The target was a DUF4258 domain-containing protein from Gammaproteobacteria.

Target sequence: MKKNNPQGTVVFTLSEYTARKIINDLAENHTDRIRWSKHIKERMLERGVTTGQVLALLKSKRSVFREGPYLEINGDWKFNIKGMAAGSIIELSVAIKNHNDNPTSILITVWVH

Starting antibody Fv, with heavy (HC) and light (LC) chains each numbered sequentially: VH: QVQLQQSGTELVMPGASVKMSCKASGYTFLLYRIHWVKQRPGQGLEWIGSIDPEEDEISHNEKFKGKATLTVDESSSTAYMQLSSLTSEDSAVYFCSRRLPNGNAMAYWGQGTSVTVSS VL: DIVLTQSPAILSVSPGERVSFSCRASQNINNFLHWYQQRTNESPRLIIKYASESVSGIPSRFSGSGSGTDFTLSINSVESEDIADYYCQQTIQYPVTFGGGTKLELK

The two are predicted to dock like this:
């Protein structure tokens, strides 16, 4: 078994536990590394979801993974998480870039259940 | 269940353009790229490109840059591909596809749109 | 671009025989190799993902192996419904590429 190659050597899995730890840390300590897509901003307005609700879900240690994590061709890890935030059940679609090295996240879209 | 329904057969003249559609249902359209694949008669599969409906971000096979234009309409959950300056080389079946929920393999495919460019 | 070379171009077999399909990549693609079946006048159908992982709804007679640059798809006992073209695909990087295909025929 040979060493991982940073350019595209793949960690076969990113566990839900590790993915949650990353987004918890970003939301708690590194909000400057959270990118809010144009689409999530539009969906938040349409669906009445606040920034505070999204951040609360990202910080949650009890969020539930609905899809993923899975590795996209460009090297990003994508997943959906769902949970209660300020009285609403919301679900986020999230991508993580550089999960092993100063990760950043992209918030893609949001639903209300 | 996930379905990708493609538009019907096109018979077109050389030099013209054609625009085909891929209507998605059974899933949240914004979450998944739509890939386009060309298959000439009796030949293999060739990836044209893909579009991310959320960001309108396109990845093209360089071979098809300028030939194929990829767009989406979120309100109708429909992806489109327009082929321009058609030649006989463009006569093929064109598929749209979508990946697995937890992987990059293309698990869902449209039924294909046949394009015949008359000589 | 990563080139995938499939061999042979045609496999002719009798029902019940074991067959193997070869796919070779021009560079290391780890396990980012997927196999598709395409019957005449049908869309491609995913049968093996990530070199060796099973796909829901696909008969267990299909299996895959390999990593890096050499990959194999096997059918351990061919049935008449398996008559089709088979393609490998890599998804480690853009552009996504397919092999040229192997046609499976009945004798």
């Amino acid at each position: 078994m040979k060493k991982n190659n940073p350019q595209g050597t793949v960690v076969f899995t990113l566990s839900e536990y590790t993915a949650r730890k990353i987004i918890n840390d970003l939301a708690e300590n590194h909000t400057d590394r959270i990118r809010w897509s144009k689409h999530i901003k539009e969906r938040m307005l349409e669906r009445g979801v606040t920034t505070g609700q999204v951040l609360a879900l990202l910080k949650s240690k009890r969020s539930v993974f609905r899809e993923g994590p899975y590795l996209e061709i460009n090297g990003d890890w994508k997943f959906n998480i769902k949970g209660m935030a300020a009285g609403s059940i919301i679900e986020l679609s999230v991508a993580i870039k550089n999960h092993n090295d100063n990760p950043t996240s992209i918030l893609i879209t949001v639903w209300v259940h | 269940q996930v379905q990708l329904q493609q538009s019907g057969t096109e018979l077109v003249m050389p030099g013209a353009s054609v625009k085909m559609s891929c209507k998605a249902s059974g899933y949240t359209f914004l979450l998944y790229r739509i890939h386009w694949v060309k298959q000439r008669p009796g030949q293999g599969l060739e990836w044209i490109g893909s579009i991310d409906p959320e960001e309108d971000e396109i990845s093209h096979n360089e071979k098809f840059k300028g030939k194929a234009t990829l767009t989406v309409d979120e309100s109708s959950s429909t992806a489109y591909m327009q082929l321009s300056s058609l030649t006989s080389e463009d006569s093929a079946v064109y598929f749209c596809s979508r990946r697995l929920p937890n992987g990059n393999a293309m698990a869902y495919w449209g039924q294909g749109t046949s394009v015949t460019v008359s000589s | 671009d990563i080139v995938l070379t499939q061999s042979p171009a045609i496999l002719s077999v009798s029902p019940g025989e074991r067959v193997s399909f070869s796919c070779r990549a021009s560079q290391n693609i780890n396990n980012f190799l997927h196999w598709y079946q395409q019957r005449t006048n049908e869309s491609p159908r995913l049968i093996i993902k990530y070199a060796s992982e099973s796909v829901s709804g696909i008969p267990s007679r299909f299996s895959g192996s390999g990593s890096g640059t050499d990959f194999t798809l096997s059918i351990n006992s061919v049935e008449s419904e398996d008559i089709a073209d088979y393609y490998c695909q890599q998804t480690i990087q853009y552009p996504v590429t397919f092999g040229g295909g192997t046609k499976l025929e009945l004798k």

Every structure and effect reported here was computed rather than measured.

In trial 1, once HC Glu55→Asp was made, the binder was predicted to grip the target more tightly than the starting design did. Glu55, in CDR-H2, had only grazed target Ile106, and the shorter Asp kept the negative charge but made no steady contact. Nearby, however, HC Asp52 gained a salt bridge to target Lys78, and HC Leu30 settled against target Thr109. The benefit may therefore have been indirect, with a smaller side chain letting its neighbours fit better. This variant became the current lead.

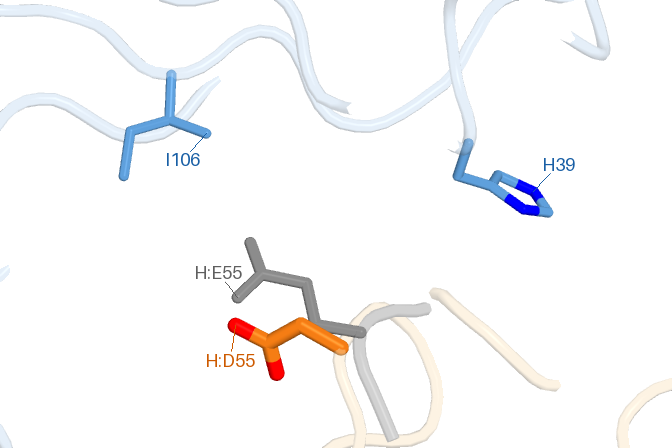
HC Glu55→Asp beside target His39 and Ile106, with the old side chain in gray, the new one in orange and target residues in blue. In every panel, a dashed line is a polar contact in that particular model; the text goes by what most predictions agree on, which may be fewer bonds.

In trial 2, the model output for HC Glu54→Val was improved binding to the target. This CDR-H2 glutamate had hydrogen-bonded to target Ser37 and rested against Ile108. Valine gave up the hydrogen bond and lay against both Ile106 and Ile108, on a target strand. The pose shifted, bringing HC Leu30 and Leu31 onto target Ile108 and giving the Leu31 backbone a hydrogen bond to target Lys78, while CDR-H1 lost contacts with target Glu67, Thr109 and Trp111. A compact nonpolar side chain probably suited the isoleucine patch better than a carboxylate, which is costly to remove from water. The swap was kept.

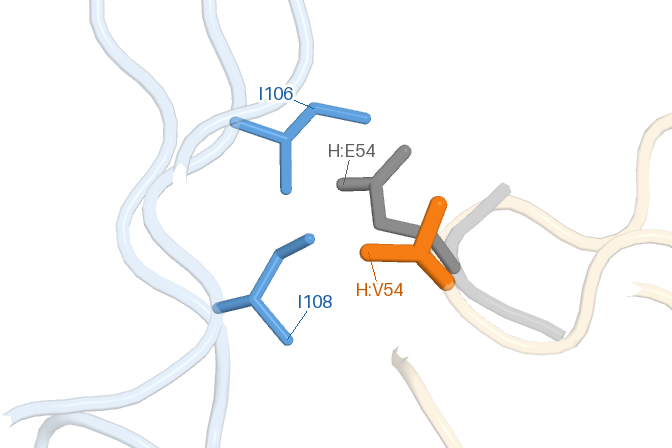
HC Glu54→Val with target Ile106 and Ile108, the old binder superimposed on the new pose.

In the HC Gly103→Tyr/LC Gln93→Lys variant of trial 3, predicted recognition of the target was improved over the current lead. In CDR-H3, Tyr103 brushed target Tyr70, where glycine had made no steady contact. In CDR-L3, Lys93 touched target Ile73 as lightly as glutamine had. The binder shifted, so that the HC Val54 backbone hydrogen-bonded to target Arg35 and HC Asp52 approached the like charge of target Glu72. These contacts did not clearly explain the gain, and neither swap could be credited alone. Both were carried forward.

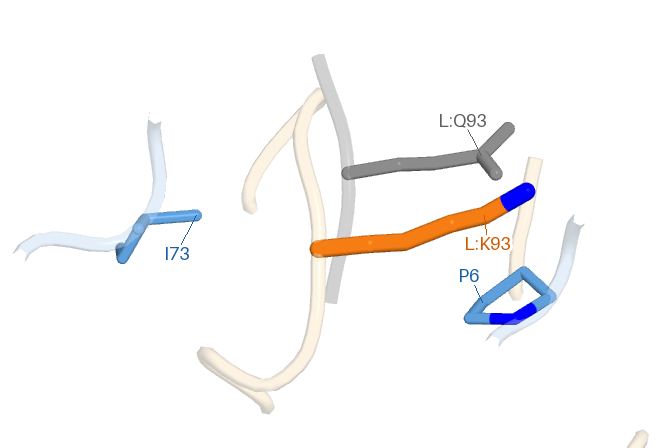
LC Gln93→Lys with target Pro6 and Ile73.

Trial 4 checked HC Asn102→His/LC Tyr94→Ser in silico, and the pair looked like a large downgrade. His102, in CDR-H3, preserved the asparagine's hydrogen bond to the backbone of target Gly68 and added contact with Glu67. In CDR-L3, Tyr94 had lain across the target loop residues Ile73 and Asn74, whereas serine scarcely reached Ile73. As the pose moved, HC Asn104 traded its hydrogen bond with target Tyr70 for one with the Leu71 backbone. Loss of the aromatic cover over the loop was a plausible cause, although the swaps were not separated. Neither was retained.

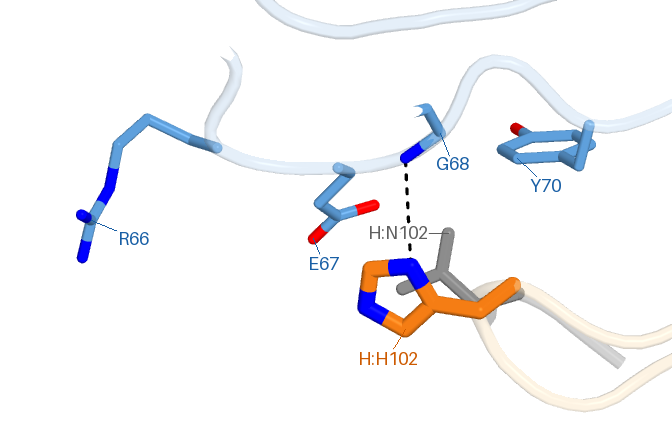
HC Asn102→His with target Arg66, Glu67, Gly68 and Tyr70.

With HC Tyr32→Lys in trial 5, the binder was expected to grip the target more loosely than the current lead did. This CDR-H1 tyrosine had no steady target contact, while lysine formed a salt bridge with target Glu67. Elsewhere, HC Arg33 moved against target Glu72 and HC Asn104 lost its hydrogen bond to target Tyr70. An exposed salt bridge often yields little once the loss of hydration is paid for, and the ring may have helped to support the binder's own loops. Tyr32 stayed.

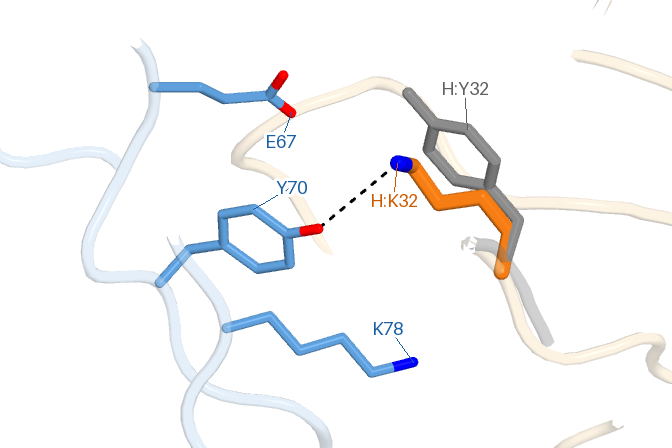
HC Tyr32→Lys with target Glu67, Tyr70 and Lys78.

For HC Tyr103→Leu in trial 6, the model returned essentially unaltered binding. Tyrosine had skimmed target Tyr70, and leucine made similarly faint contact with Tyr70 and Gln7. The backbone hydrogen bond from HC Val54 to target Arg35 disappeared without evident cost. Position 103 thus seemed peripheral, accepting an aromatic or an aliphatic side chain about equally. The current lead was unchanged.

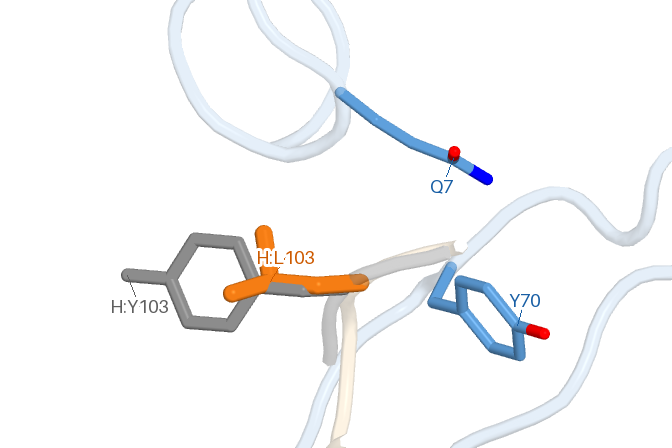
HC Tyr103→Leu with target Gln7 and Tyr70.

In the LC Tyr94→Val variant of trial 7, modelled recognition was poorer than in the current lead. Valine still met target Ile73 but no longer extended to Asn74. HC Asn104 also lost its contact with Ile73, and new contacts of HC Arg33 with target Glu72 and HC Glu57 with target Asn74 did not compensate. This isolated swap suggested that hydrophobicity alone was insufficient at LC position 94, and that the reach and broad face of tyrosine mattered. It was discarded.

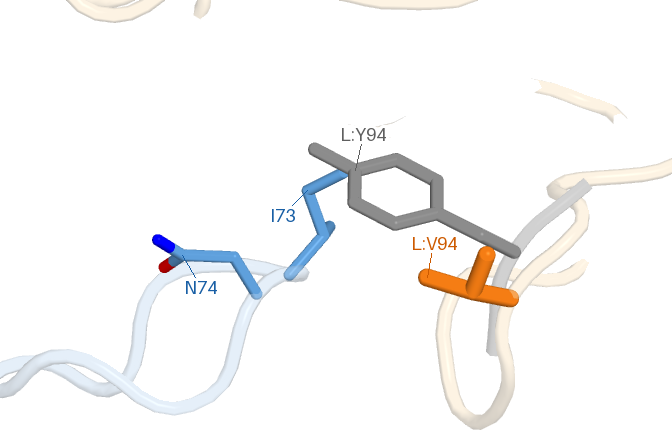
LC Tyr94→Val with target Ile73 and Asn74.

In trial 8, HC Val54→Ile/LC Thr91→Asp was checked computationally and appeared to be a severe downgrade. In the current lead, Val54 sat against target Ile106 and Ile108, and Thr91, in CDR-L3, against target Ile73. The variant could not be placed reliably on the target, so no new contacts could be read. A charge beside the nonpolar Ile73 or extra bulk at the isoleucine patch might have been responsible, but both explanations remained conjecture. The pair was dropped.

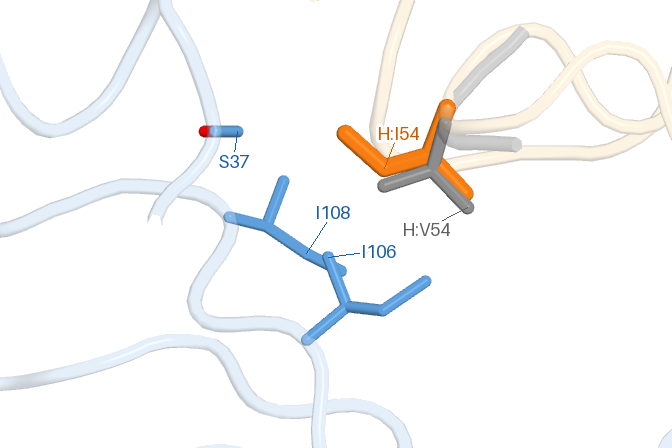
HC Val54→Ile with target Ser37, Ile106 and Ile108.

Once LC Thr91→Asn/LC Tyr94→Gln was introduced in trial 9, the predicted grip was far looser than that of the current lead. Asn91 kept only a trace of threonine's contact with target Ile73. Gln94 lay against Ile73 and hydrogen-bonded to its backbone, but lost tyrosine's contact with target Asn74. In the altered pose, HC Arg33 spread along target Glu72, Ile73 and Asn74, while the hydrogen bonds from HC Val54 to target Arg35 and from HC Asn104 to target Tyr70 were lost. Together, the polar amides apparently made a poorer seat for Ile73 despite the new hydrogen bond, and they were not kept.

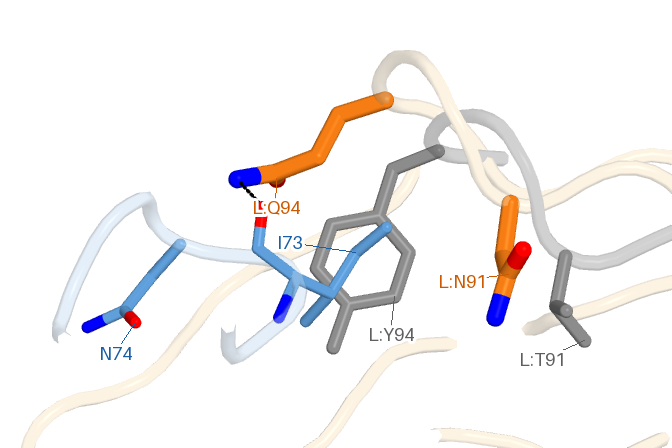
LC Thr91→Asn/LC Tyr94→Gln with target Ile73 and Asn74.

In trial 10, the model output for HC Ser59→Phe was impaired binding. This CDR-H2 serine had only just reached target Asn74, and phenylalanine made fuller contact with it. The binder also moved, giving HC Arg33 a salt bridge to target Glu72 and bringing HC Val54 to target His39. In exchange, HC Thr28 left His39, and HC Leu31 lost both its contact with target Ile108 and its backbone hydrogen bond to target Lys78. The bulky ring may have gained local contact by displacing CDR-H1. Ser59 was retained.

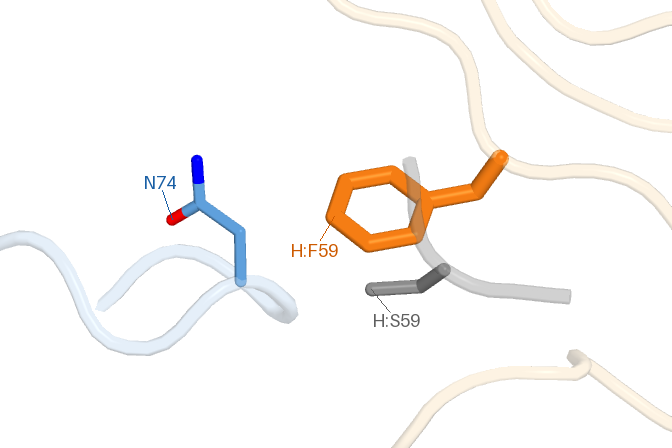
HC Ser59→Phe with target Asn74.

In the HC Arg33→Leu variant of trial 11, computed recognition was much poorer than in the current lead. Arg33, in CDR-H1, had made only glancing contact with target Glu72 and Asn74, and leucine actually sat more closely against Glu72. The pose changed, HC Val54 lost its hydrogen bond to target Arg35, and HC Asp52 and Asp55 drew away from target Glu72 and Asp76, respectively. The arginine's positive charge may have made the approach of these acidic surfaces tolerable, a role that its sparse contacts would not reveal. The swap was rejected.

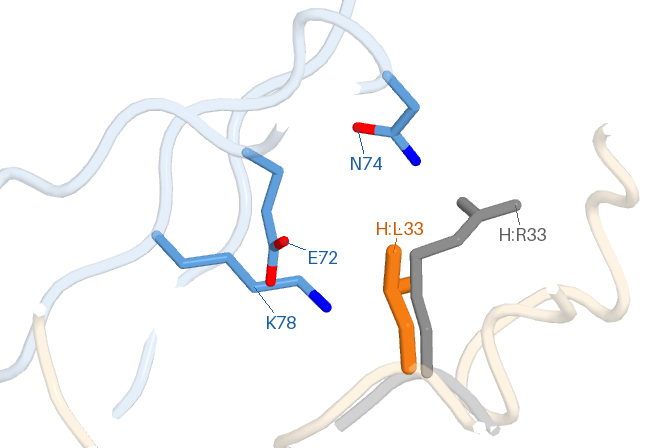
HC Arg33→Leu with target Glu72, Asn74 and Lys78.

Trial 12 examined the reversion HC Asp55→Glu in silico, and it looked like a downgrade. By this stage Asp55 formed a salt bridge with target Lys97 and rested against Ile106, though close to the target's acidic Asp76. The longer glutamate paired with target Arg35 instead. HC Thr28 and Leu31 moved onto target Trp111, giving up contacts with target His39, Lys78 and Ile108. As in trial 1, side-chain length seemed to matter even with the charge unchanged, perhaps by setting how the neighbouring loops lay. Asp55 remained.

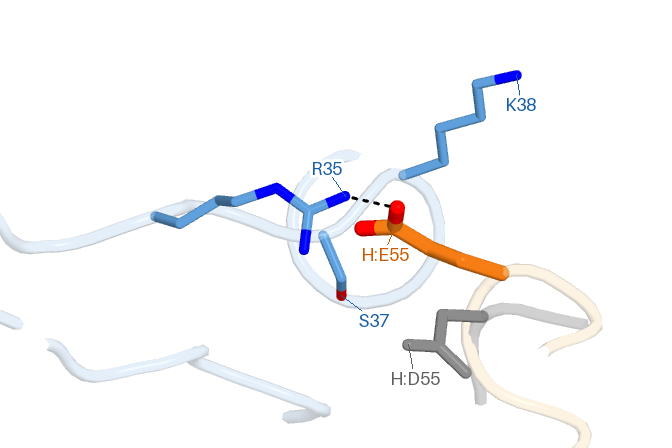
HC Asp55→Glu with target Arg35, Ser37 and Lys38, the old binder superimposed on the new pose.

With HC Arg99→His/HC Pro101→Arg in trial 13, the binder was predicted to grip the target more tightly than the current lead did. Both positions lay in CDR-H3. Arg99 had leaned on target Tyr70 and formed a salt bridge with Glu72, whereas histidine merely brushed Glu72. Pro101 had grazed target Glu67, whereas arginine lay against Tyr70 and hydrogen-bonded to target Asn80. In the shifted pose HC Asn102 also met Tyr70, while hydrogen bonds from HC Leu31 to target Lys78 and from HC Asn104 to Tyr70 were lost. The loop's arginine had in effect been relocated, possibly to a better position for engaging an aromatic ring and a polar partner together. The separate contributions were unresolved, and both swaps entered the current lead.

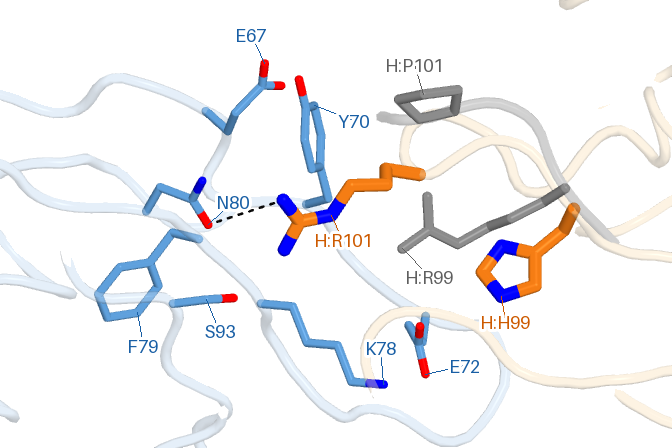
HC Arg99→His/HC Pro101→Arg with target residues including Glu67, Tyr70, Glu72 and Asn80, the old binder superimposed on the new pose.

For HC Tyr32→Arg/LC Tyr94→Val in trial 14, the model indicated impaired binding. Arg32 formed a salt bridge with target Glu67 where tyrosine had no steady partner, and Val94 again kept target Ile73 but lost Asn74. The pose shifted and added contacts, including LC Phe32 with target Phe12, but LC Thr91 left Ile73 and HC Arg101 lost its hydrogen bond to target Asn80. Given trials 5 and 7, either swap could have contributed, and neither was adopted.

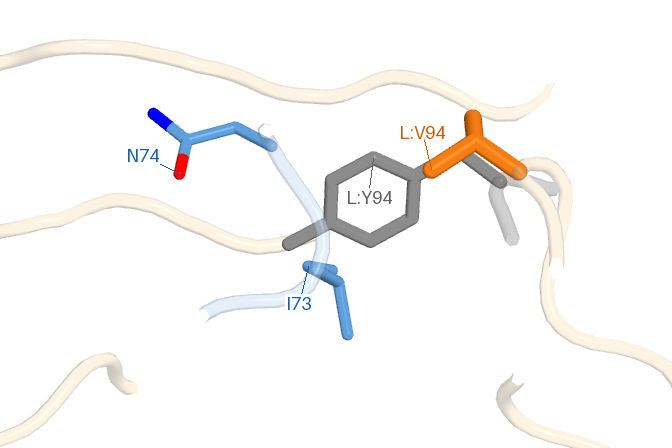
LC Tyr94→Val with target Ile73 and Asn74.

In the HC Tyr32→Arg/HC Tyr103→Gly variant of trial 15, predicted recognition was poorer than in the current lead. Neither tyrosine had been in steady contact with the target. Arg32 again paired with target Glu67, and Gly103 lightly touched target Tyr70. As the binder moved, HC Arg33 gained a salt bridge to target Glu72, but HC Arg101 and Asn102 both left Tyr70, and the bond from Arg101 to target Asn80 was lost. Attraction toward Glu67 or the flexibility of glycine may have unsettled CDR-H3. The pair was set aside.

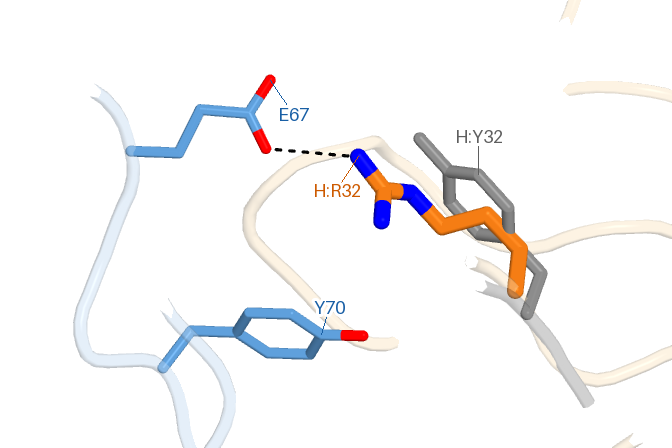
HC Tyr32→Arg with target Glu67 and Tyr70.

The best design overall was that of trial 13, carrying HC Glu54→Val/Glu55→Asp/Arg99→His/Pro101→Arg/Gly103→Tyr and LC Gln93→Lys. It was predicted to bind far better than the starting design, and its interface was modelled with confidence.

Final sequence: VH: QVQLQQSGTELVMPGASVKMSCKASGYTFLLYRIHWVKQRPGQGLEWIGSIDPVDDEISHNEKFKGKATLTVDESSSTAYMQLSSLTSEDSAVYFCSRHLRNYNAMAYWGQGTSVTVSS VL: DIVLTQSPAILSVSPGERVSFSCRASQNINNFLHWYQQRTNESPRLIIKYASESVSGIPSRFSGSGSGTDFTLSINSVESEDIADYYCQQTIKYPVTFGGGTKLELK

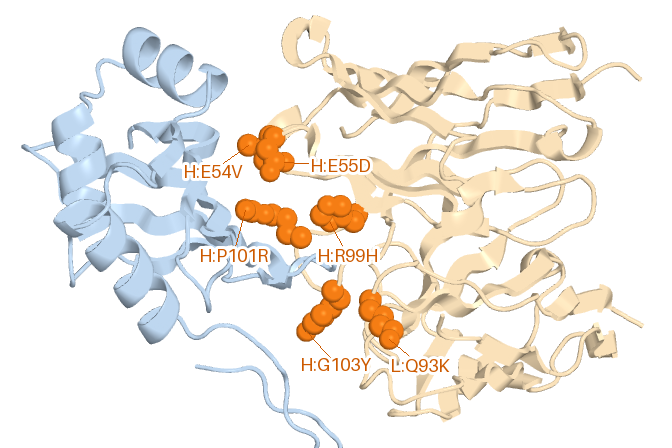
The whole final complex, with the target in pale blue, the binder in pale orange and side chains that differ from the start as orange spheres.

Overall, the predictions favored nonpolar side chains over the target's Ile106 and Ile108, with HC Val54 meeting both, HC Leu31 on Ile108 and HC Leu30 spanning Ile108 and target His39. Beside this patch they favored short acidic residues, with HC Asp52 paired to target Lys78 and HC Asp55 to target Lys97. Target Tyr70 was engaged by HC Asn102 and by HC Arg101, which also reached target Asn80 and was tested only alongside HC His99. Target Ile73 was held by HC Asn104, a small uncharged LC Thr91 and the aromatic LC Tyr94, while target Asn74 met that same ring and hydrogen-bonded to HC Glu57.

The predictions also favored keeping HC Tyr32 and the positively charged HC Arg33 despite their scant direct contact, whereas HC position 103 tolerated leucine in place of tyrosine. They disfavored a basic residue at HC 32, the longer glutamate at HC 55, a bulky ring at HC 59 and smaller side chains at LC 94, as well as the paired swaps that put Asp or Asn at LC 91. A new salt bridge or closer local contact was generally not favored when it came at the expense of the fit around target Tyr70, Ile73 or Ile108.